The target is a cytidine deaminase from Actinomycetes, possibly just one domain of the enzyme.

Target sequence: MESGFPAAEGFPGAAAMLLADDTVLVGTAPEVLNAGVELCHETEPFCAAYRMGQRLVASICLARHPDGRYLVLNPCGVCRERLAIQGPGVMVAVAHPDDPTTPTWKRLKDVHLDYWVTPAE

The site is a largely hydrophobic surface built from strands, including the target's Ala16, Leu18, Val24, Ile60, Leu62, Tyr70 and Trp105, with charge supplied by Asp22 and Arg64. The binder is a 79-residue minibinder with three helices.

Starting design: SSSGRLSDEALIIAAAAILLIRAALNKEGDDDEEVEELKKKLDEMLDILQDGENEDEVEEVMEDIPERARKLREKRRRA

A model of the two together, with the target as the first chain:
């Protein structure tokens, strides 16, 4: 397993998240000059759900390929970490291994293995 | 894009919301005719978004379908 960054990482993207009351929140990544302050697409709905006092129950991220396809982006480690406070049962979309336009829905605990290790002091 | 169509971000936002709502409808059971009808409409919307040519139709449907899905999930949670 070499470089793991998919080519789709450089395409425009967006996220959508479902709240426990079935509200849908959406987000995009704002442009920045310095990559050290980049925010992922999930940051906006994650922060909004916190402000609203609501729990997140599901999350999906997409990028749009220039040919018009909507590619499912697996959550990166930072995004998995953000979602962890919402519980191990949060549903996250990952790309189907045979077809990146098809989401495969998994529980966070099934894509963030060994997470239950006690956090560092 | 600057071509006078919906921006790439708007298209991706709609597609993400549609796929999310579709998945939410799947989790509650699969024998409700109204749920299956909504899933078919969501699939049609994804096809439109890939073409990018029927932007008015997407906007109109995106105002209605999420609320219908929310109400169906509410009803099924009470059942």
């Amino acid at each position: 397993m070499e470089s793991g960054f998919p080519a789709a990482e450089g395409f425009p993207g967006a996220a959508a998240m479902l709240l426990a009351d079935d509200t849908v929140l959406v987000g995009t990544a704002p442009e920045v000059l310095n990559a050290g302050v980049e925010l992922c697409h999930e940051t906006e709905p994650f922060c909004a759900a916190y402000r609203m006092g609501q729990r997140l129950v599901a999350s999906i991220c997409l990028a749009r390929h220039p040919d018009g396809r909507y590619l499912v982006l697996n959550p990166c480690g930072v995004c998995r970490e953000r979602l962890a406070i919402q519980g191990p049962g949060v549903m996250v979309a990952v790309a189907h291994p045979d077809d990146p336009t098809t989401p495969t829905w998994k529980r966070l605990k099934d894509v963030h293995l060994d997470y239950w290790v006690t956090p560092a002091e | 894009s600057s071509s006078g169509r919906l921006s790439d971000e708007a298209l991706i936002i709609a597609a993400a919301a549609i796929l999310l709502i579709r998945a939410a409808l799947n989790k509650e059971g699969d024998d409700d005719e109204e749920v299956e009808e909504l899933k078919k409409k969501l699939d049609e919307m994804l096809d439109i978004l890939q073409d990018g040519e029927n932007e008015d139709e997407v906007e109109e449907v995106m105002e209605d379908i999420p609320e219908r899905a929310r109400k169906l999930r509410e009803k099924r949670r009470r059942a």

The binder's first helix lies across the site. Its Ile12 nestles against the target's Pro12, Gly13, Ala14, Leu62, Arg64 and Tyr70, and its Leu20 among the target's Ala16, Met17, Leu18, Val24, Ala58, Ile60 and Trp105. The second helix meets the target at Tyr70, and the third at Asp22. All structures and effects on binding here are computed, not measured. Each mutant is made from the best design so far, and every swap is in the binder.

What happens with Ala15Tyr, in the first helix?

Result: Computed binding is essentially unchanged, and the swap is not kept. Alanine touches the target's Tyr70, and tyrosine reaches Leu62 as well. There seems to be room for a ring, but the added contact brings no clear benefit.

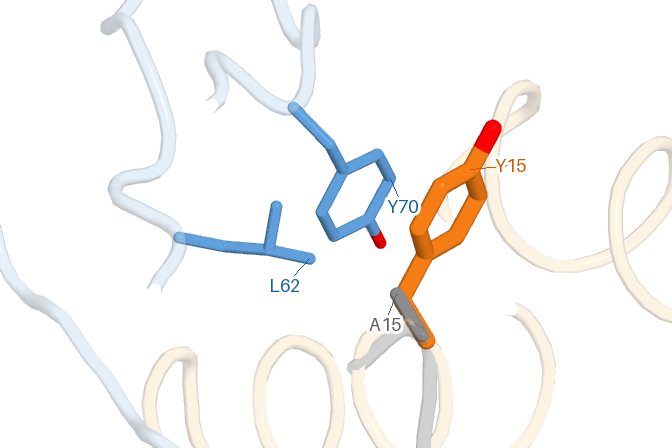
Ala15Tyr beside the target's Leu62 and Tyr70, with the old side chain gray, the new one orange and target residues blue. In every panel, a dashed line is a polar contact in that particular model; the text follows the consensus of the predictions, so the two can differ.

How does a mutant with Glu9Phe, Ala15Leu, Ala16Met and Arg77Gln fare?

Result: It scores far below the starting design. Phe9 still touches the target's Thr28, Leu15 adds Leu62, and position 77 has no steady contact either way. Met16 spreads beyond the target's Leu62 to its Ala14, Ala15, Ala16 and Ile60. Meanwhile, binder Ile12 loses Pro12 and Arg64, and binder Ile13 loses Thr28. The extra bulk may shift the helix, though no swap is isolated.

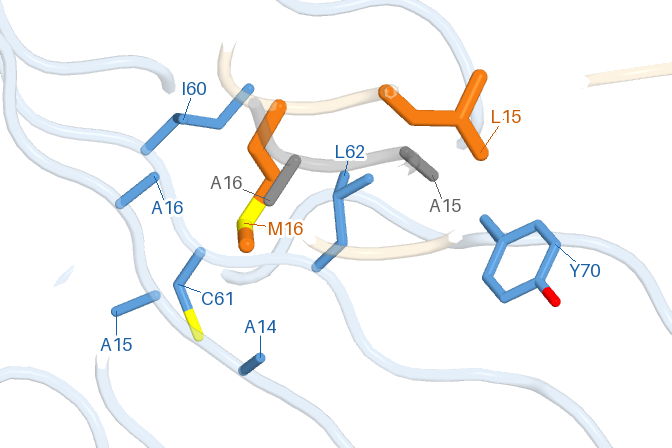
Ala16Met and Ala15Leu near the target's Ala14, Ile60, Leu62 and Tyr70.

What about Glu9Met, Ala15Asp, Leu20Phe and Arg70Ala?

Result: Computed binding goes down sharply, and the mutant has no reliable placement on the target. The swaps put a charge beside the target's Tyr70, push a rigid ring into Leu20's hydrophobic niche, and remove an arginine that rested on Asp22. Any of these could contribute.

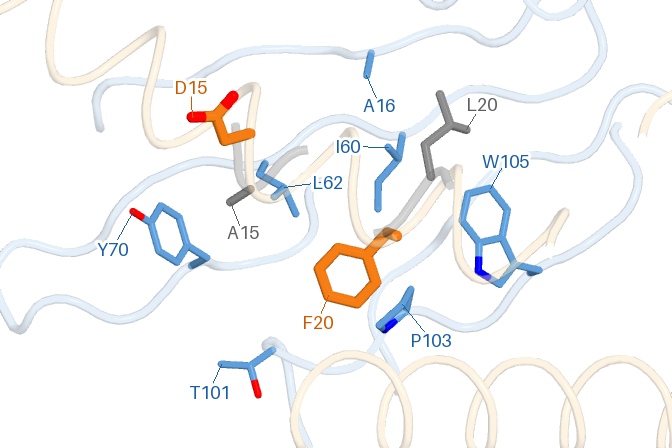
Leu20Phe and Ala15Asp with the target's Ile60, Leu62, Tyr70 and Trp105.

Where do Glu9His, Leu11Ile, Ala17Gly and Leu20Tyr leave the design?

Result: It comes out far behind in the prediction, with its position uncertain. Binder Ala17 only grazed the target's Ala16 and Val24, but glycine tends to loosen a helix. Leu11, which leaned on the target's Tyr70, becomes a residue less suited to helices, and position 20 again receives a ring.

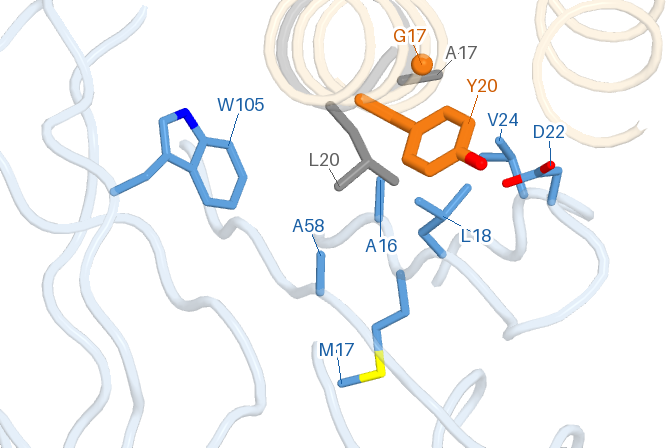
Leu20Tyr and Ala17Gly overlaid on the earlier design's pose, near the target's Ala16, Leu18, Val24 and Trp105.

And Leu20Tyr on its own?

Result: This one swap is predicted to weaken binding greatly, leaving no dependable pose. Leucine fits among target side chains such as Leu18, Val24, Ile60 and Trp105. Tyrosine is longer and flatter, with a polar tip, so the likely problem is a mismatch with a snug, greasy pocket.

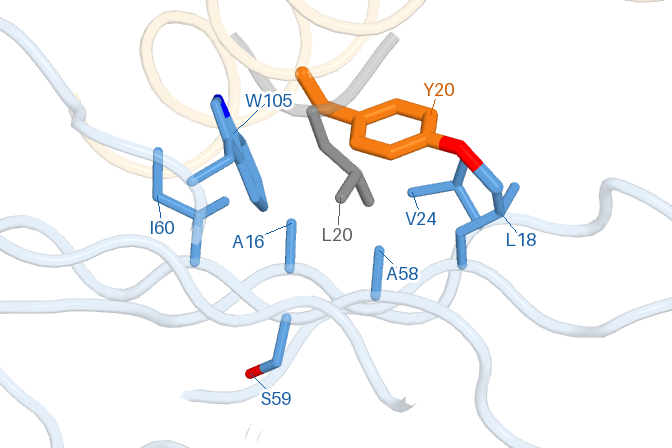
Leu20Tyr among the target's Leu18, Val24, Ala58, Ile60 and Trp105.

What if Leu20Tyr comes with Glu9Phe, Leu11Ile and Ala23Gly?

Result: The mutant is far inferior by the score and cannot be placed with confidence. Glycine removes the methyl group with which binder Ala23 met the target's Trp105. Since Leu20Tyr alone causes a large drop, we learn little about its companions, except that they do not rescue it.

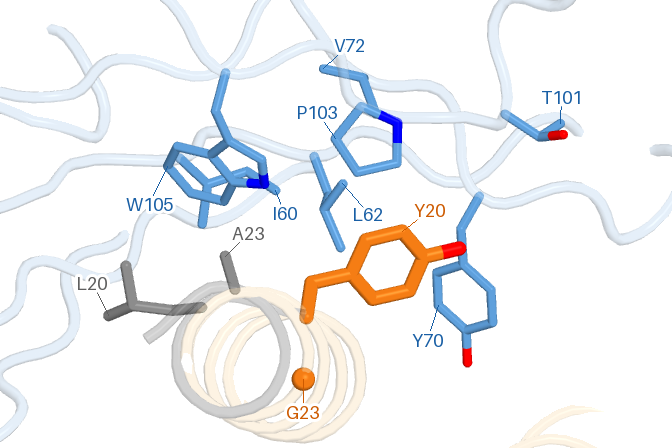
Leu20Tyr and Ala23Gly with the target's Ile60, Pro103 and Trp105.

What do Leu11Arg, Ile12Phe, Ile21Leu and Gln50Glu do together?

Result: Computed binding falls a long way, and no convincing pose emerges. Binder Leu11, Ile12 and Gln50 all touched the target's Tyr70, while Ile21 touched Val24. Two new charges and a bulky ring around Tyr70 may spoil that packing, but their effects cannot be separated.

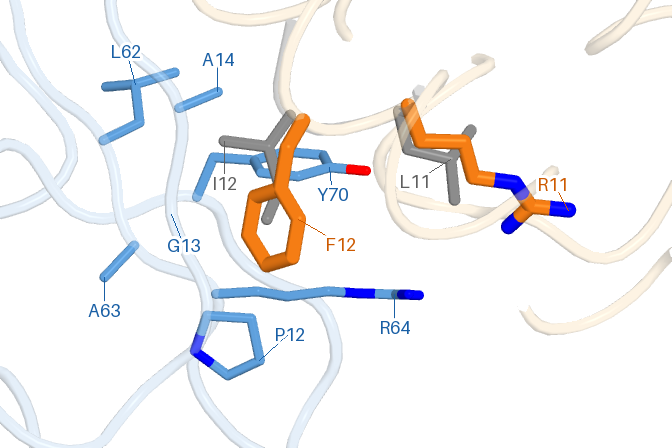
Ile12Phe and Leu11Arg near the target's Pro12, Leu62, Arg64 and Tyr70.

How about Ala17Val, Leu19His, Gln50Ala and Pro66His?

Result: This mutant comes out ahead in the prediction and becomes the best design so far, carrying all four swaps forward. Val17 rests on the target's Val24, which alanine only brushed. His19 keeps leucine's contacts with Ile60, Leu62 and Pro103, while Ala50 nearly lets go of Tyr70. In the third helix, Pro66 had no steady contact, but His66 hydrogen-bonds to the backbone of the target's Asp22 and lies against Val24. Fuller packing around Val24 and the new bond are plausible reasons, though the credit belongs to the set.

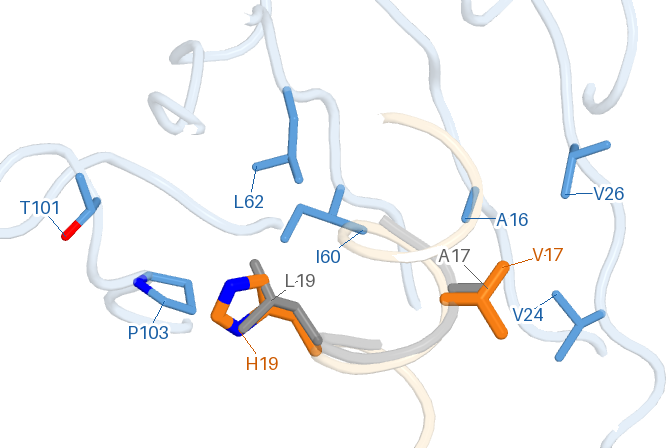
Leu19His and Ala17Val with the target's Val24, Ile60, Leu62 and Pro103.

Does Glu53Ala, in a binder loop, make a difference?

Result: It scores below the best design so far. Neither residue holds a steady contact with the target, yet binder His66 loses both its hydrogen bond to Asp22 and its contact with Val24. Perhaps the loop influences how the third helix sits.

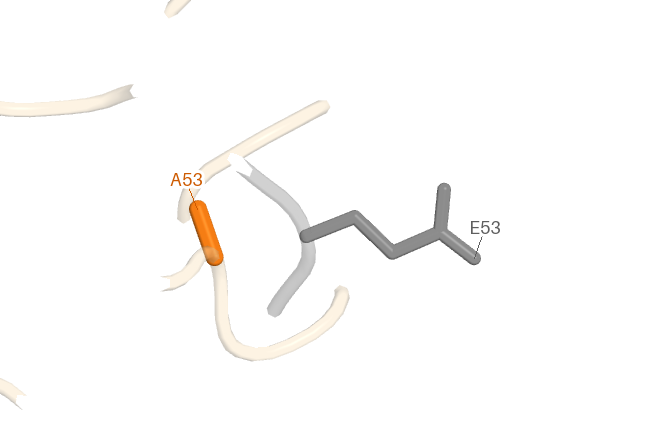
Glu53Ala, with no target residue close enough to be drawn.

What follows from Leu11Trp, Ala15Trp, Ala24Val and Leu49Tyr?

Result: The combination is predicted to weaken binding substantially. Both tryptophans touch the target's Tyr70, as their predecessors did, and binder Val24, like alanine, only skims Leu18. Tyr49 loses leucine's contact with Tyr70, and binder Leu20 loses Ile60. Three large rings may crowd this end of the interface.

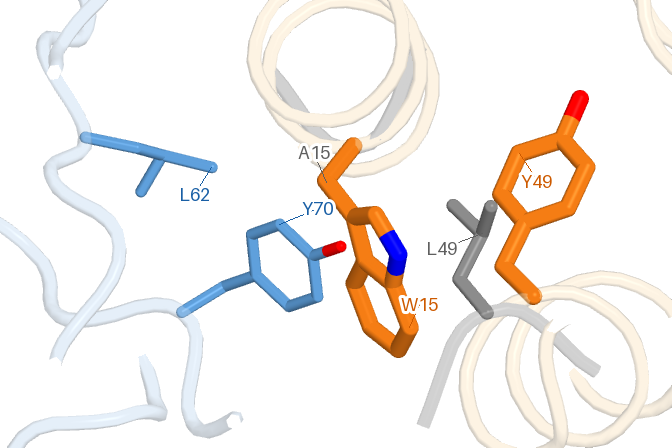
Ala15Trp and Leu49Tyr near the target's Leu62 and Tyr70.

What does Asp8Glu, early in the first helix, do?

Result: The prediction stays about level, so Asp8 remains. Both acids form a salt bridge with the target's Arg64, and the longer glutamate also lies against Pro12 and Arg64. Either length appears to serve.

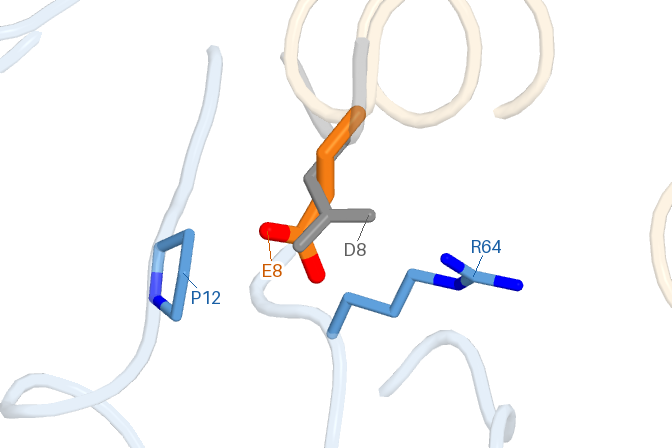
Asp8Glu beside the target's Pro12 and Arg64.

How do Leu11Ala, Ala15Gln, Val17Asn and Leu20Pro perform?

Result: They leave the mutant far behind in the prediction, without a settled pose. Proline tends to break a helix and cannot fill leucine's space. Asparagine brings a polar group to the target's Val24, and the hydrophobic contacts with Tyr70 are trimmed or made polar. Several causes are possible.

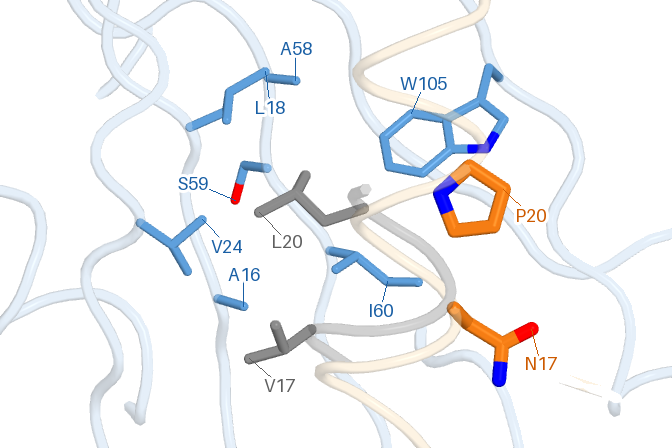
Leu20Pro and Val17Asn overlaid on the earlier design's pose, near the target's Leu18, Val24, Ile60 and Trp105.

What of Leu20Ile, Ala23Leu, Leu49Val and Met62Ala?

Result: This mutant is inferior by the score. Ile20 stays in the pocket, gaining the target's Ser59 but losing Trp105, which Leu23 touches as alanine did. Val49 still meets Tyr70, with a backbone hydrogen bond, and binder position 62 has no steady contact before or after. Elsewhere, binder Ala50 gains Tyr70 as Leu11 loses it, and His66 releases Asp22 and Val24. Isoleucine seems to fit better than a ring, but its own effect is unresolved.

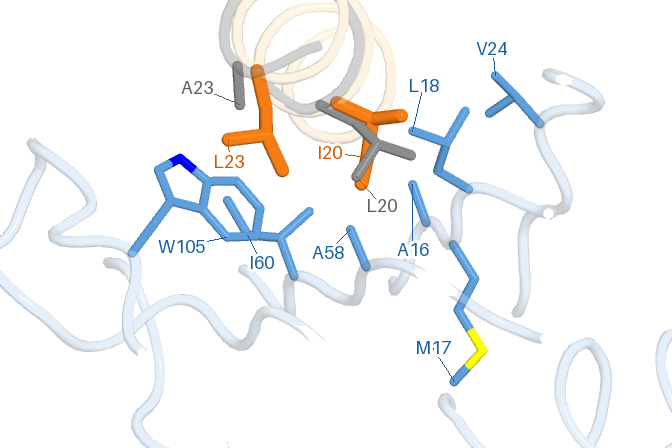
Leu20Ile and Ala23Leu with the target's Leu18, Val24, Ile60 and Trp105.

And Lys27Gln, toward the end of the first helix?

Result: Computed binding goes up, and this mutant becomes the best design so far. The swap removes a positive charge, but neither residue steadily touches the target, so the contacts do not explain the gain.

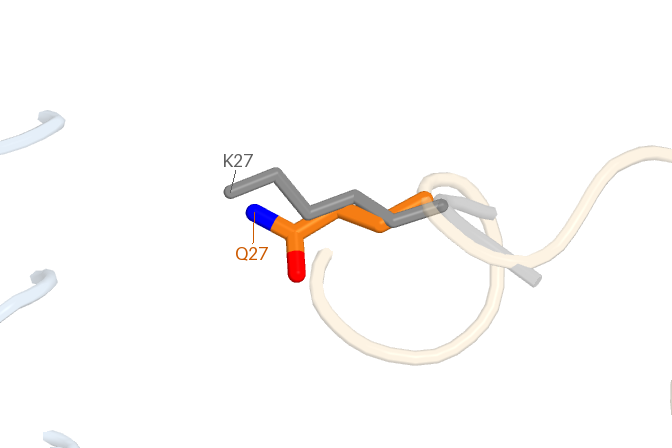
Lys27Gln, with no target residue near enough to be shown.

What happens with Asp8Tyr, Leu11Phe, Ala16Met and Arg70Trp?

Result: The mutant scores well below the best design so far. Tyr8 trades the salt bridge with the target's Arg64 for hydrogen bonds to the backbone of Pro12 and Arg64. Phe11 still meets Tyr70, and Trp70 still meets Asp22. Met16 again spreads over the strands, and again binder Ile12 loses Pro12 and Arg64 while Ile13 loses Thr28. Ala16Met is the only swap shared by the two mutants with this pattern, which suggests that it displaces the helix.

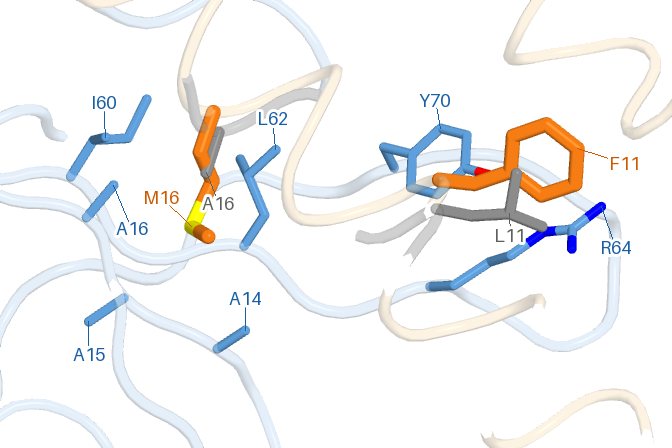
Ala16Met and Leu11Phe near the target's Ala14, Ile60, Leu62 and Tyr70.

Where do Glu9Arg, Ile12Val, Ala16Lys and Leu20Phe lead?

Result: Predicted binding drops steeply, and the binder's placement is unreliable. Valine shrinks a widely connected side chain, lysine brings length and charge where alanine met the target's Leu62, and phenylalanine enlarges position 20. The charge beside the target's Thr28 also reverses. No single cause can be picked out.

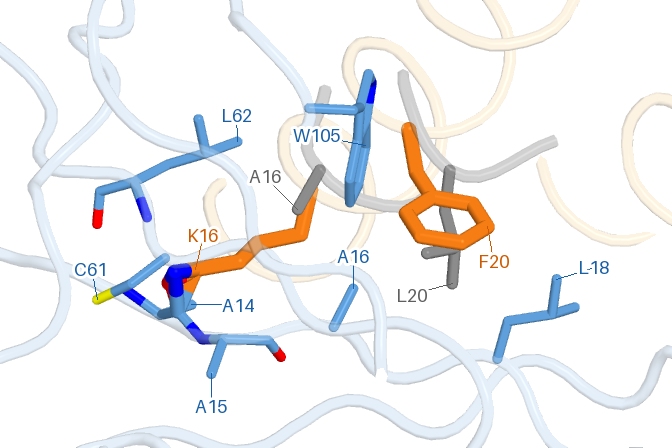
Leu20Phe and Ala16Lys with the target's Ala14, Leu18, Leu62 and Trp105.

What does Ile12Asp do by itself?

Result: It is predicted to weaken binding. Aspartate forms a salt bridge with the target's Arg64 and hydrogen bonds with Tyr70 and the backbone of Gly13. However, it gives up isoleucine's contacts with Pro12, Ala14 and Leu62, and binder Leu11 and Leu49 stop packing against Tyr70. The polar bonds apparently do not repay the lost hydrophobic packing and the cost of taking a charge out of water.

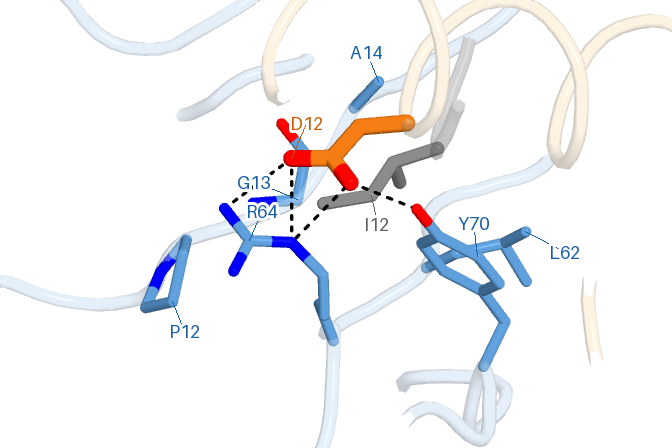
Ile12Asp among the target's Gly13, Leu62, Arg64 and Tyr70.

How does a mutant with Glu9Gln, Ile12Trp, Ala16Trp and Ala50Ile compare?

Result: It comes out a long way behind, with no trustworthy pose in the prediction. Positions 12 and 16 lie a helical turn apart, and both faced the target's Leu62. Two tryptophans there probably keep the helix from seating, though the other swaps may contribute.

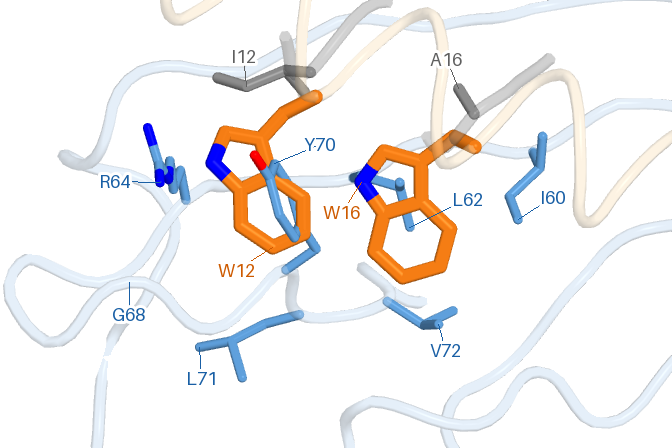
Ile12Trp and Ala16Trp overlaid on the earlier design's pose, near the target's Ile60, Leu62, Arg64 and Tyr70.

The best design overall carries Ala17Val, Leu19His, Lys27Gln, Gln50Ala and Pro66His. It scores far above the start, and its interface is predicted with confidence.

Final design: SSSGRLSDEALIIAAAVIHLIRAALNQEGDDDEEVEELKKKLDEMLDILADGENEDEVEEVMEDIHERARKLREKRRRA

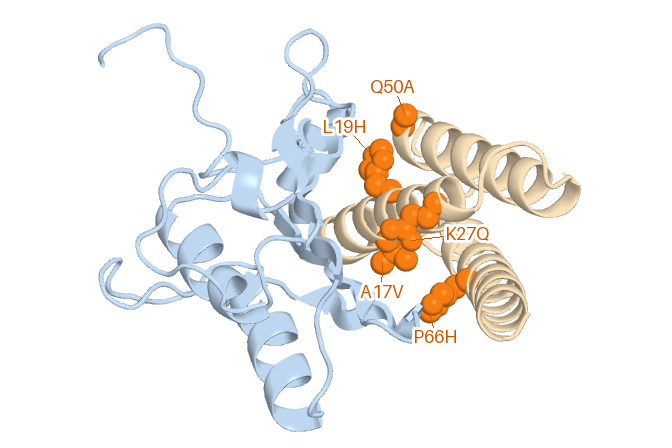
The whole final complex, with the target pale blue, the binder pale orange and side chains that differ from the start as orange spheres.

So what does this target want? The predictions favor a helix lying close against the strands, anchored by two medium-sized aliphatic side chains: binder Ile12 beside the target's Leu62 and Tyr70, and binder Leu20 in the pocket lined by Leu18, Val24, Ile60 and Trp105. Between them, they favor a small residue at position 16, although larger ones appear only alongside other swaps.

Around that core, the favored binder has an acid at position 8 for the target's Arg64, leucines at 11 and 49 against Tyr70, and His19 against Ile60, Leu62 and Pro103. Its Val17 and His66 cover the target's Val24, while His66 and the arginines at 70, 73 and 77 engage Asp22. Away from the interface, the predictions prefer Gln27 to lysine and Glu53 to alanine.

They argue against tyrosine at position 20 and aspartate at 12 and, less directly, against other rings at either anchor, bulk at 16, crowding around the target's Tyr70, and glycine or proline within the first helix. Extra contacts are no guarantee of stronger predicted binding, especially when they come at the anchors' expense.